# Minibinder swaps against a Thorarchaeota NIPSNAP domain

Target, a NIPSNAP domain-containing protein from Candidatus Thorarchaeota (possibly one domain of it): MAIYMLYRTKSKDEKSGELNELREEFEGIYKKYKVNIIGFWETADDPSEVYYISKYEDEADYKSTTDQLRSDERYAELTKKLEEVRLDFQAVKLTPLWIPE

Starting binder, 88 residues: NALARAAKLSEEQARKVARAVGIVEKKFSGKSPAERLFYTYLYLRKYGFTYGKALTLVEKLAQMAGLSKEEAREMRRMVSPAYRAARQ

Predicted starting complex, target first:
Amino acid sequence: MAIYMLYRTKSKDEKSGELNELREEFEGIYKKYKVNIIGFWETADDPSEVYYISKYEDEADYKSTTDQLRSDERYAELTKKLEEVRLDFQAVKLTPLWIPE
Amino acid sequence: NALARAAKLSEEQARKVARAVGIVEKKFSGKSPAERLFYTYLYLRKYGFTYGKALTLVEKLAQMAGLSKEEAREMRRMVSPAYRAARQ
């Protein structure tokens, strides 16, 4: 069964630029490992708050992909930087009720 | 300069920032500080800076220029895609 992970990250307003620089770096890492990113969004009129969704084919795909990311030295470095910038973070595991098309 | 060191800019990047600031000071002198920084952001984007980096640079410029929290918030709002879409 497909797994969707929804992530929310919030920074201080004046750290919006740094948050988005990190987001841009993470996007490159997700491309490298072919992570299925559904999208990245900002809260309307608020560059300090970012949402994104990743999709995995099943729990095994989720674990395997996560293990690859955690083994990447750049990913670890960026994660530490993100933790220094963010004020708030949520991760929600979702399973689909209905996916159009 | 101080901005170049604080933002870890290359020599070329620093010249582009100086160019953007100079153009905005010349063309938009009658605009508010927040609006001038918004236009600076637009020139930086045109010069190839990413969304994140351009925003970081104008945040630092705002701090250096002593913008109030309200002025800085207005600048950040103008930078957002939703604000630009509504304004157009």

The target site is strongly acidic. It comprises helical residues D13 to E18, N20, E21, R23 and E24, strand residue E42, and a loop from A44 to P47. Binder helix 4 lies along the helical part, while helices 5 and 6 and their connecting loop reach D13 and the target loop.

All structures here are computed, and every verdict on binding comes from a predicted interface score rather than an experiment. Each design applies swaps to the parent, the best binder so far, and is compared with it. Swapped positions always belong to the binder.

## E59Q + R76Q

The modelled interface improves with E59Q + R76Q. In helix 4, E59 only rests against target E14; Q59 keeps that contact and hydrogen-bonds to S16 and the backbone of D13 and G17. In helix 5, Q76 retains the arginine's packing on target D13, adds hydrogen bonds to D13 and S16, and touches P47. Neutral amides can donate hydrogen bonds without repelling nearby acids, which may explain the gain. This design becomes the parent.

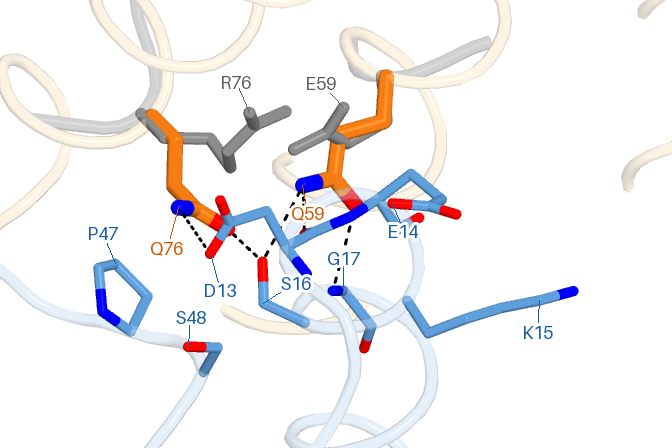
E59Q + R76Q near target D13 to G17 and P47, with old side chains gray, new ones orange and target residues blue. The close-ups each come from a single predicted structure, whose polar contacts are dashed; a bond that most other predictions lack is treated as absent in the text.

## G52S + Q59E

G52S + Q59E is predicted to be severely damaging, and no reliable pose emerges. In the parent, G52 of helix 4 bonds through its backbone to target E24, a close approach that may leave no room for serine. Q59E also restores a negative charge beside target D13 and E14. Neither swap is kept.

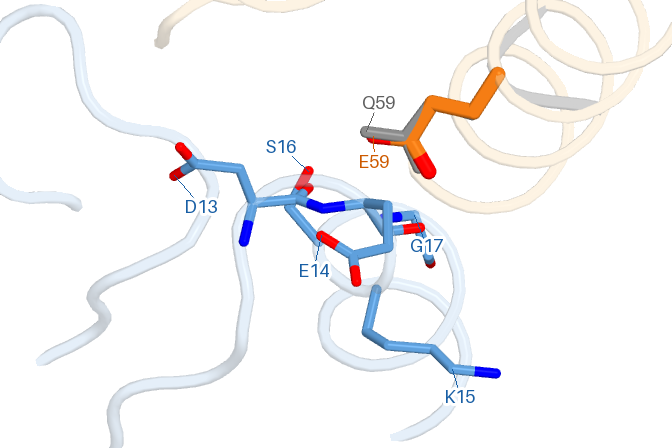
Q59E beside target D13 to G17, laid onto the parent's pose.

## Y51K + Q59Y + P81Y

Predicted binding is sharply reduced by Y51K + Q59Y + P81Y. The design gives up the helix 4 tyrosine that packs on target N20 and bonds to E42, along with the Q59 amide. P81, in helix 6, only grazes target E42. The model cannot place this binder with confidence, so the cause stays unresolved.

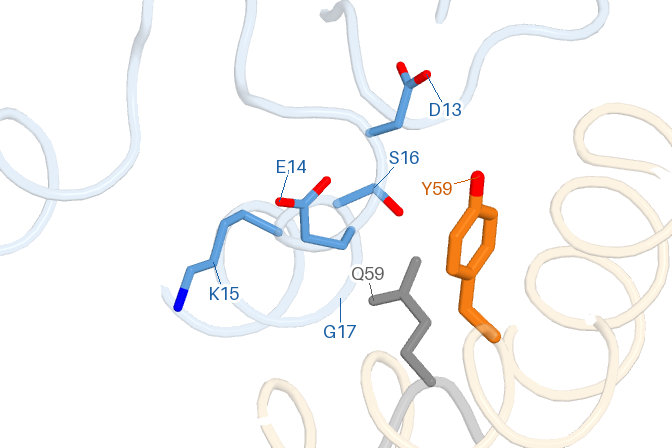
Q59Y beside target D13 to G17.

## Y51E + T56N + S80K

Y51E + T56N + S80K is far inferior by the score, with no dependable pose. Y51E puts an acid where the parent bonds to target E42. T56, in helix 4, normally bonds to target E21 and the G17 and E18 backbone, while loop residue S80 bonds to E42 and the D45 backbone. Asparagine and lysine may fit poorly where these small hydroxyl side chains sit.

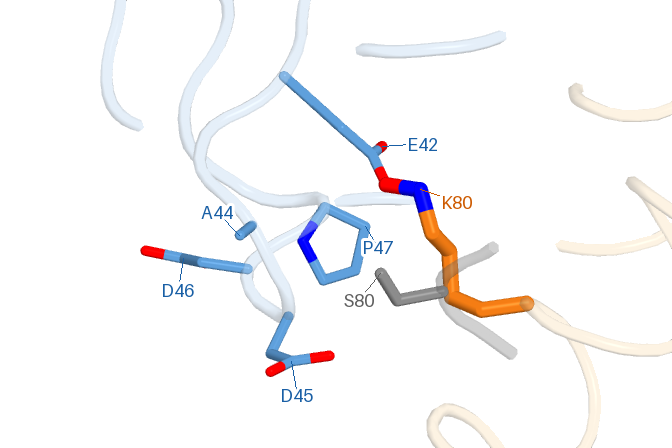
S80K near target E42 and A44 to P47.

## K53I + P81E

The modelled interface deteriorates greatly with K53I + P81E. Isoleucine in helix 4 still packs on target E21 but cannot form the lysine's salt bridge. Binder E81 brushes target D45, bringing like charges together. Both changes plausibly hurt at an acidic site, despite new packing between binder T56 and target E21.

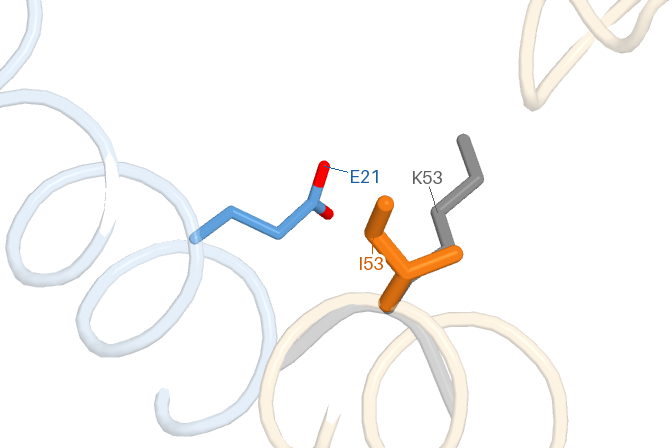
K53I beside target E21.

## K53Y + Y83K

The K53Y + Y83K design is expected to be a much weaker binder, and its placement is uncertain. Tyrosine lacks the charge that pairs K53 with target E21. Y83, in helix 6, makes a backbone hydrogen bond with target D45 in the parent, and its ring may help position that segment.

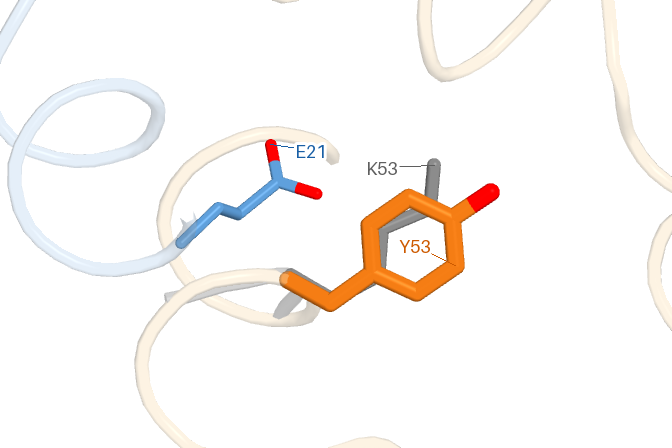
K53Y beside target E21, laid onto the parent's pose.

## Y51T + Y83N

With Y51T + Y83N, predicted binding falls steeply. Threonine finds a hydrogen bond to target E24 but loses the tyrosine's contacts with N20 and E42, presumably for lack of reach. N83 makes no lasting contact, so its link to target D45 goes too.

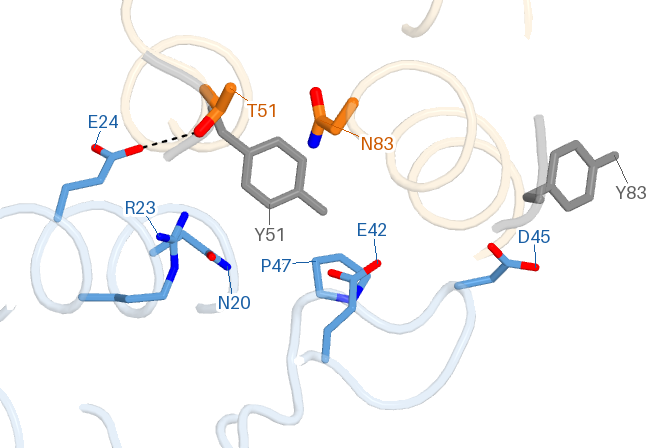
Y51T + Y83N near target N20, R23, E24, E42, D45 and P47.

## K53R + P81K

K53R + P81K is predicted to be tolerated. Arginine preserves both the packing and the salt bridge with target E21, suggesting that either positive residue serves. Binder K81 settles against target D45 without evident benefit. The parent stays.

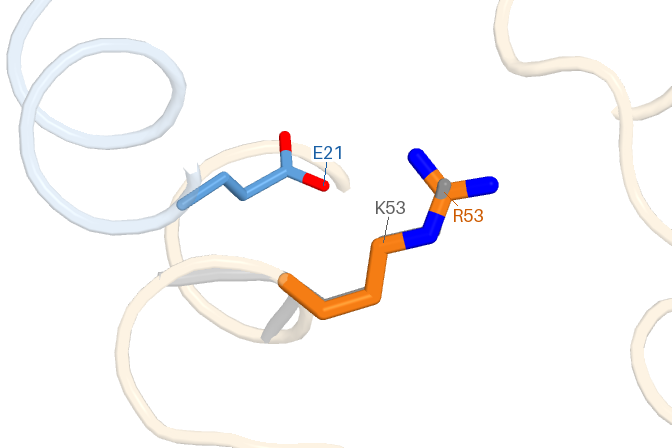
K53R beside target E21.

## Q76N + A82Y

Predicted binding is essentially unchanged by Q76N + A82Y. The shorter N76 bonds to the target D13 backbone but loses the glutamine's packing and its bond to S16. In helix 6, Y82 extends the alanine's contact with target A44 to D45. The effects may cancel or may both be small, and neither swap carries forward.

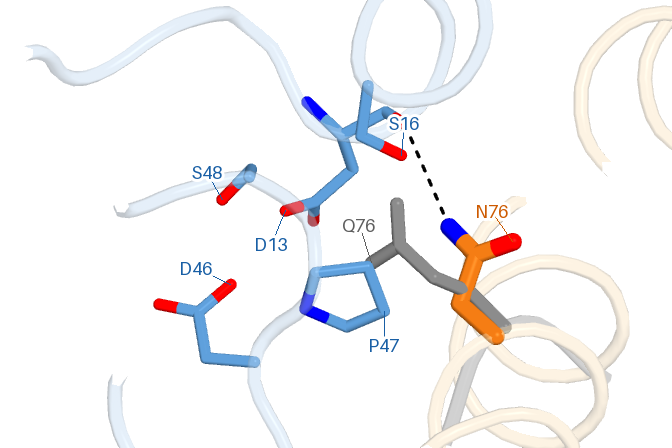
Q76N near target D13, S16 and D46 to S48.

## Y51W + L55F

Y51W + L55F ranks far below the parent by the score. Tryptophan packs on target N20, R23 and E24 and bonds to E24, but loses the bond to E42. In helix 4, F55 touches the same target S16, G17 and P47 as leucine. Binder R84 gains a salt bridge to E42, while Q59 loses its bond to S16 and S80 its packing on D45. The larger rings may disturb the neighboring fit.

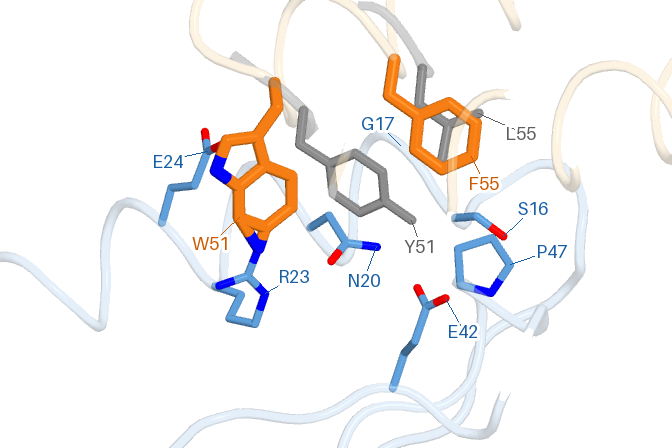
Y51W + L55F near target S16, G17, N20, R23, E24, E42 and P47.

## T56Y + Y83E

T56Y + Y83E greatly reduces predicted binding and yields no trustworthy pose. Tyrosine is probably too bulky where threonine nestles against target G17, and glutamate at 83 adds a negative charge near target D45. Their separate effects are unknown.

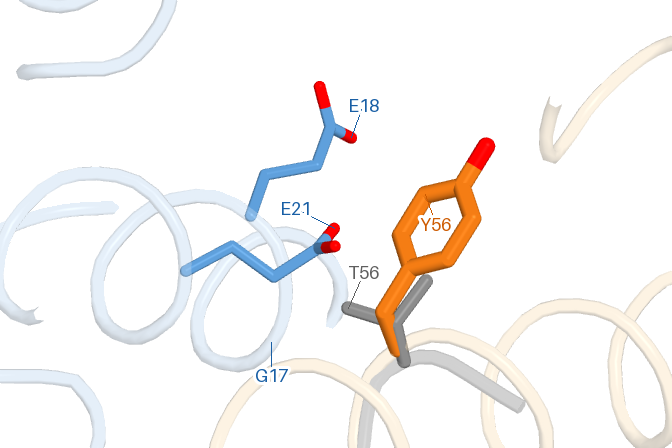
T56Y near target G17, E18 and E21.

## K46R + S80T

K46R + S80T is superior by the score. Binder position 46, in helix 3, has no persistent target contact with either side chain. T80 hydrogen-bonds to target D45 and keeps the packing on D45 and P47, while packing on E42 replaces the serine's bond to it. The added methyl may fill this space better, though a contribution from R46 cannot be excluded. Both swaps enter the parent.

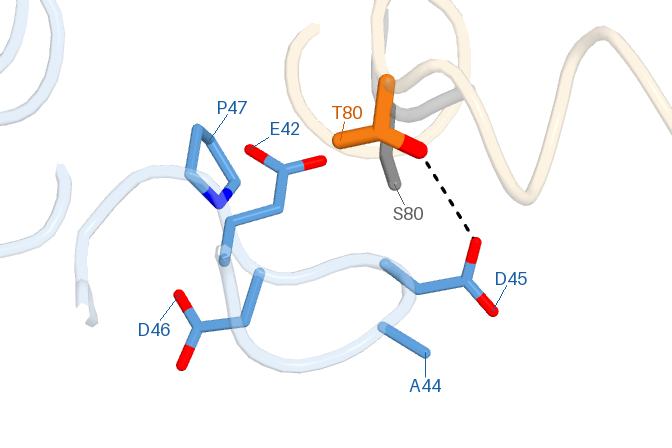
S80T near target E42 and A44 to P47.

## K60E + Y83N

The modelled interface deteriorates with K60E + Y83N. Reversing the charge at 60, in helix 4, ends a faint contact with target E18. N83 does bond to target D45 here, but binder T80 loses its own bond to D45 and A82 leaves target A44. A looser hold on the loop and the added acid could both contribute.

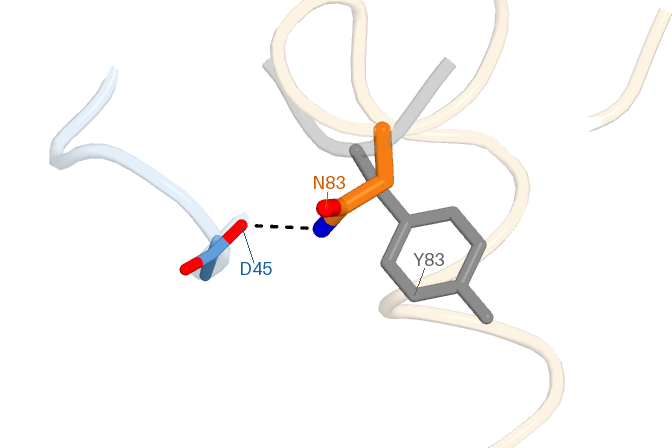
Y83N beside target D45.

## G52T + T80H

G52T + T80H is predicted to be heavily damaging, with no convincing pose. Threonine adds a branched side chain where the glycine backbone meets target E24. Histidine puts a ring where T80 fits among target E42, D45 and P47. Crowding at either spot is plausible.

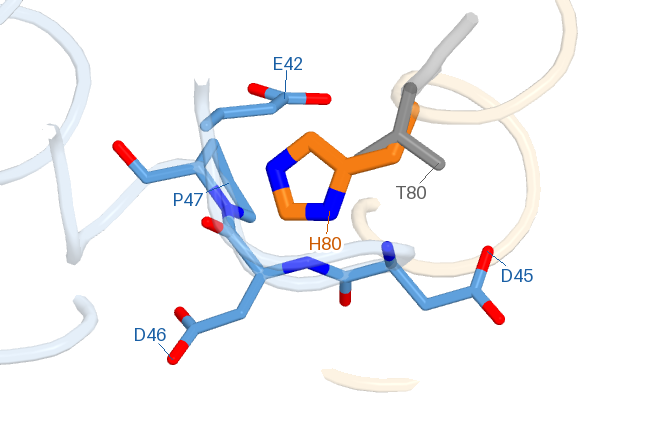
T80H near target E42 and D45 to P47, laid onto the parent's pose.

## R77N + P81R

R77N + P81R is expected to give a weaker binder. Position 77, in helix 5, only skims target D45 before and after, and R81 loses the proline's light contact with E42. Elsewhere, binder Q76 gains a bond to S16 and R84 a salt bridge to D45, but Y51 loses target E42, L55 loses S16, and Q76 stops packing on D13. The cost appears indirect, perhaps from a shift of the helices.

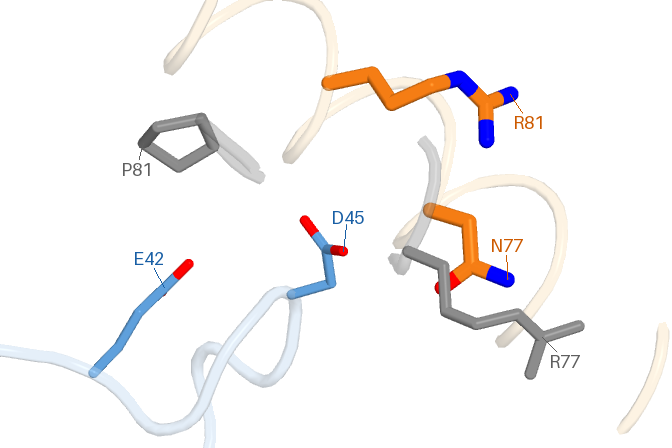
R77N + P81R near target E42 and D45.

## R77N + A82N

Predicted binding drops substantially with R77N + A82N. N77 has no steady contact, and N82 packs on target D45 instead of A44. Binder T80 loses its packing on E42 and bond to D45, and binder K8 approaches the like-charged target K81. Q76 trades packing on D13 for a bond to S16, and T56 gains packing on E21. The binder seems to sit differently, at the expense of its loop contacts.

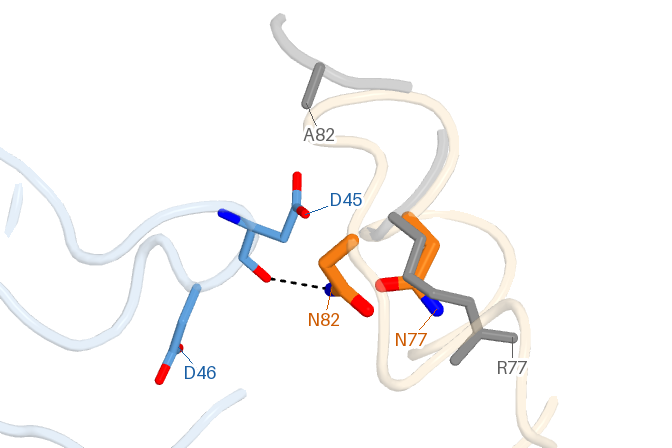
R77N + A82N near target D45 and D46, with the old binder laid onto the new pose.

## Q59Y + Q76Y + Y83H

The modelled interface deteriorates markedly with Q59Y + Q76Y + Y83H. Y59 still rests on target E14 but loses the bonds to D13, S16 and G17. Y76 packs on target D13 and P47 without hydrogen bonding, and H83 lets go of D45. Binder L55 and T80 both lose P47, and T80 also loses E42. Aromatic packing appears a poor substitute for the amide bonds.

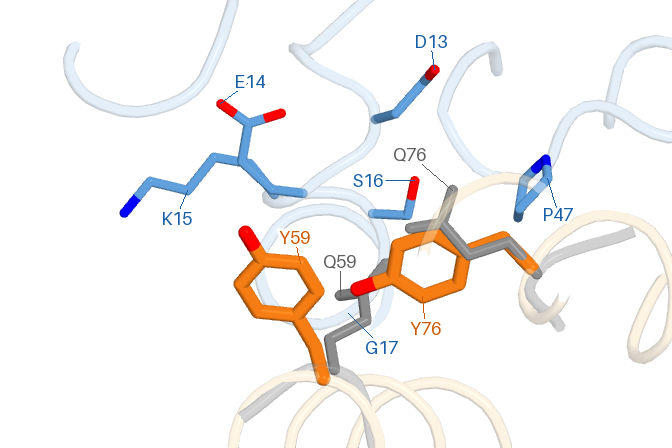
Q59Y + Q76Y near target D13 to G17 and P47.

## G52N + K53R

G52N + K53R is far inferior by the score and has no well-defined pose. Arginine at 53 kept the salt bridge to target E21 in an earlier, tolerated design, so suspicion falls on G52N. A lack of room near target E24 would fit the serine and threonine designs too.

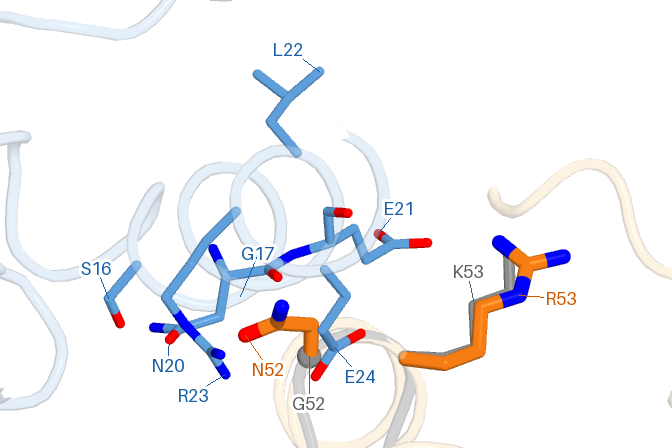
G52N + K53R near target S16, G17 and N20 to E24, laid onto the parent's pose.

## Q63R + R73K + Q76N

Q63R + R73K + Q76N is predicted to be advantageous. Position 63, in helix 4, makes no stable contact either way, though added positive charge may suit the acidic site. In helix 5, K73 keeps the arginine's salt bridge to target D13 and adds packing on it. N76 retains the bond to the D13 backbone and packs on P47 instead of D13. No swap can be credited alone, and all are kept.

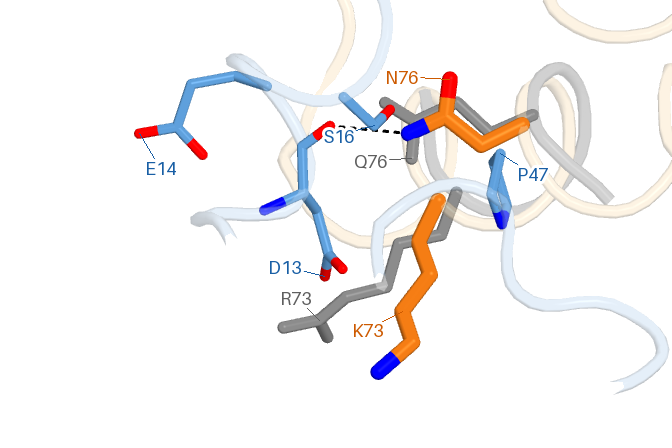
R73K + Q76N near target D13, E14, S16 and P47.

## The final design

This last design is the best overall and is expected to be a much stronger binder than the start, with a confidently modelled interface. It carries K46R + E59Q + Q63R + R73K + R76N + S80T.

Final sequence: NALARAAKLSEEQARKVARAVGIVEKKFSGKSPAERLFYTYLYLRRYGFTYGKALTLVQKLARMAGLSKEEAKEMNRMVTPAYRAARQ

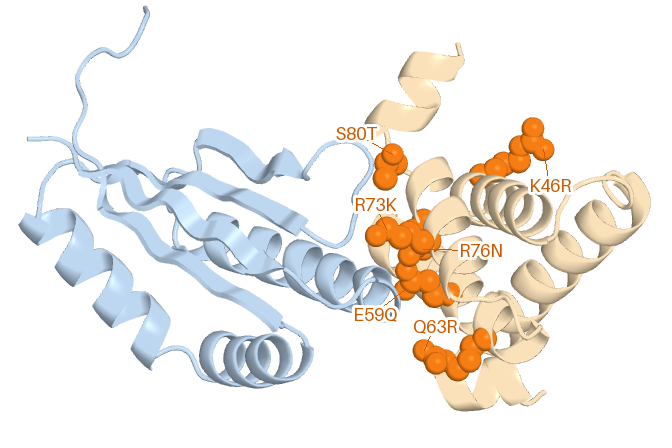
The final complex, with the target pale blue, the binder pale orange and side chains that differ from the start as orange spheres.

## What this target wants

Because swaps came in groups, these preferences are inferences. The predictions favor a close-fitting helix 4: binder Y51 reaching target N20 and E42, glycine at 52 by E24, L55 against S16, G17 and P47, and T56 bonding to E21 and the nearby backbone. Binder T50 also bonds to E24 but was never varied.

They favor lysine or arginine at 53 for target E21, and a positive residue at 73 for D13. Neutral amides suit 59 and 76, where they bond to the backbone around target D13. At the target loop, the preferred arrangement is a small hydroxyl side chain at 80, best as threonine, supported by R77, A82 and Y83, although 82 can accept tyrosine.

The predictions argue against any side chain at 52, extra bulk at 55 or 56, large residues at 80, aromatics in place of the amides, replacing Y51 or Y83, and new acids facing this already acidic surface.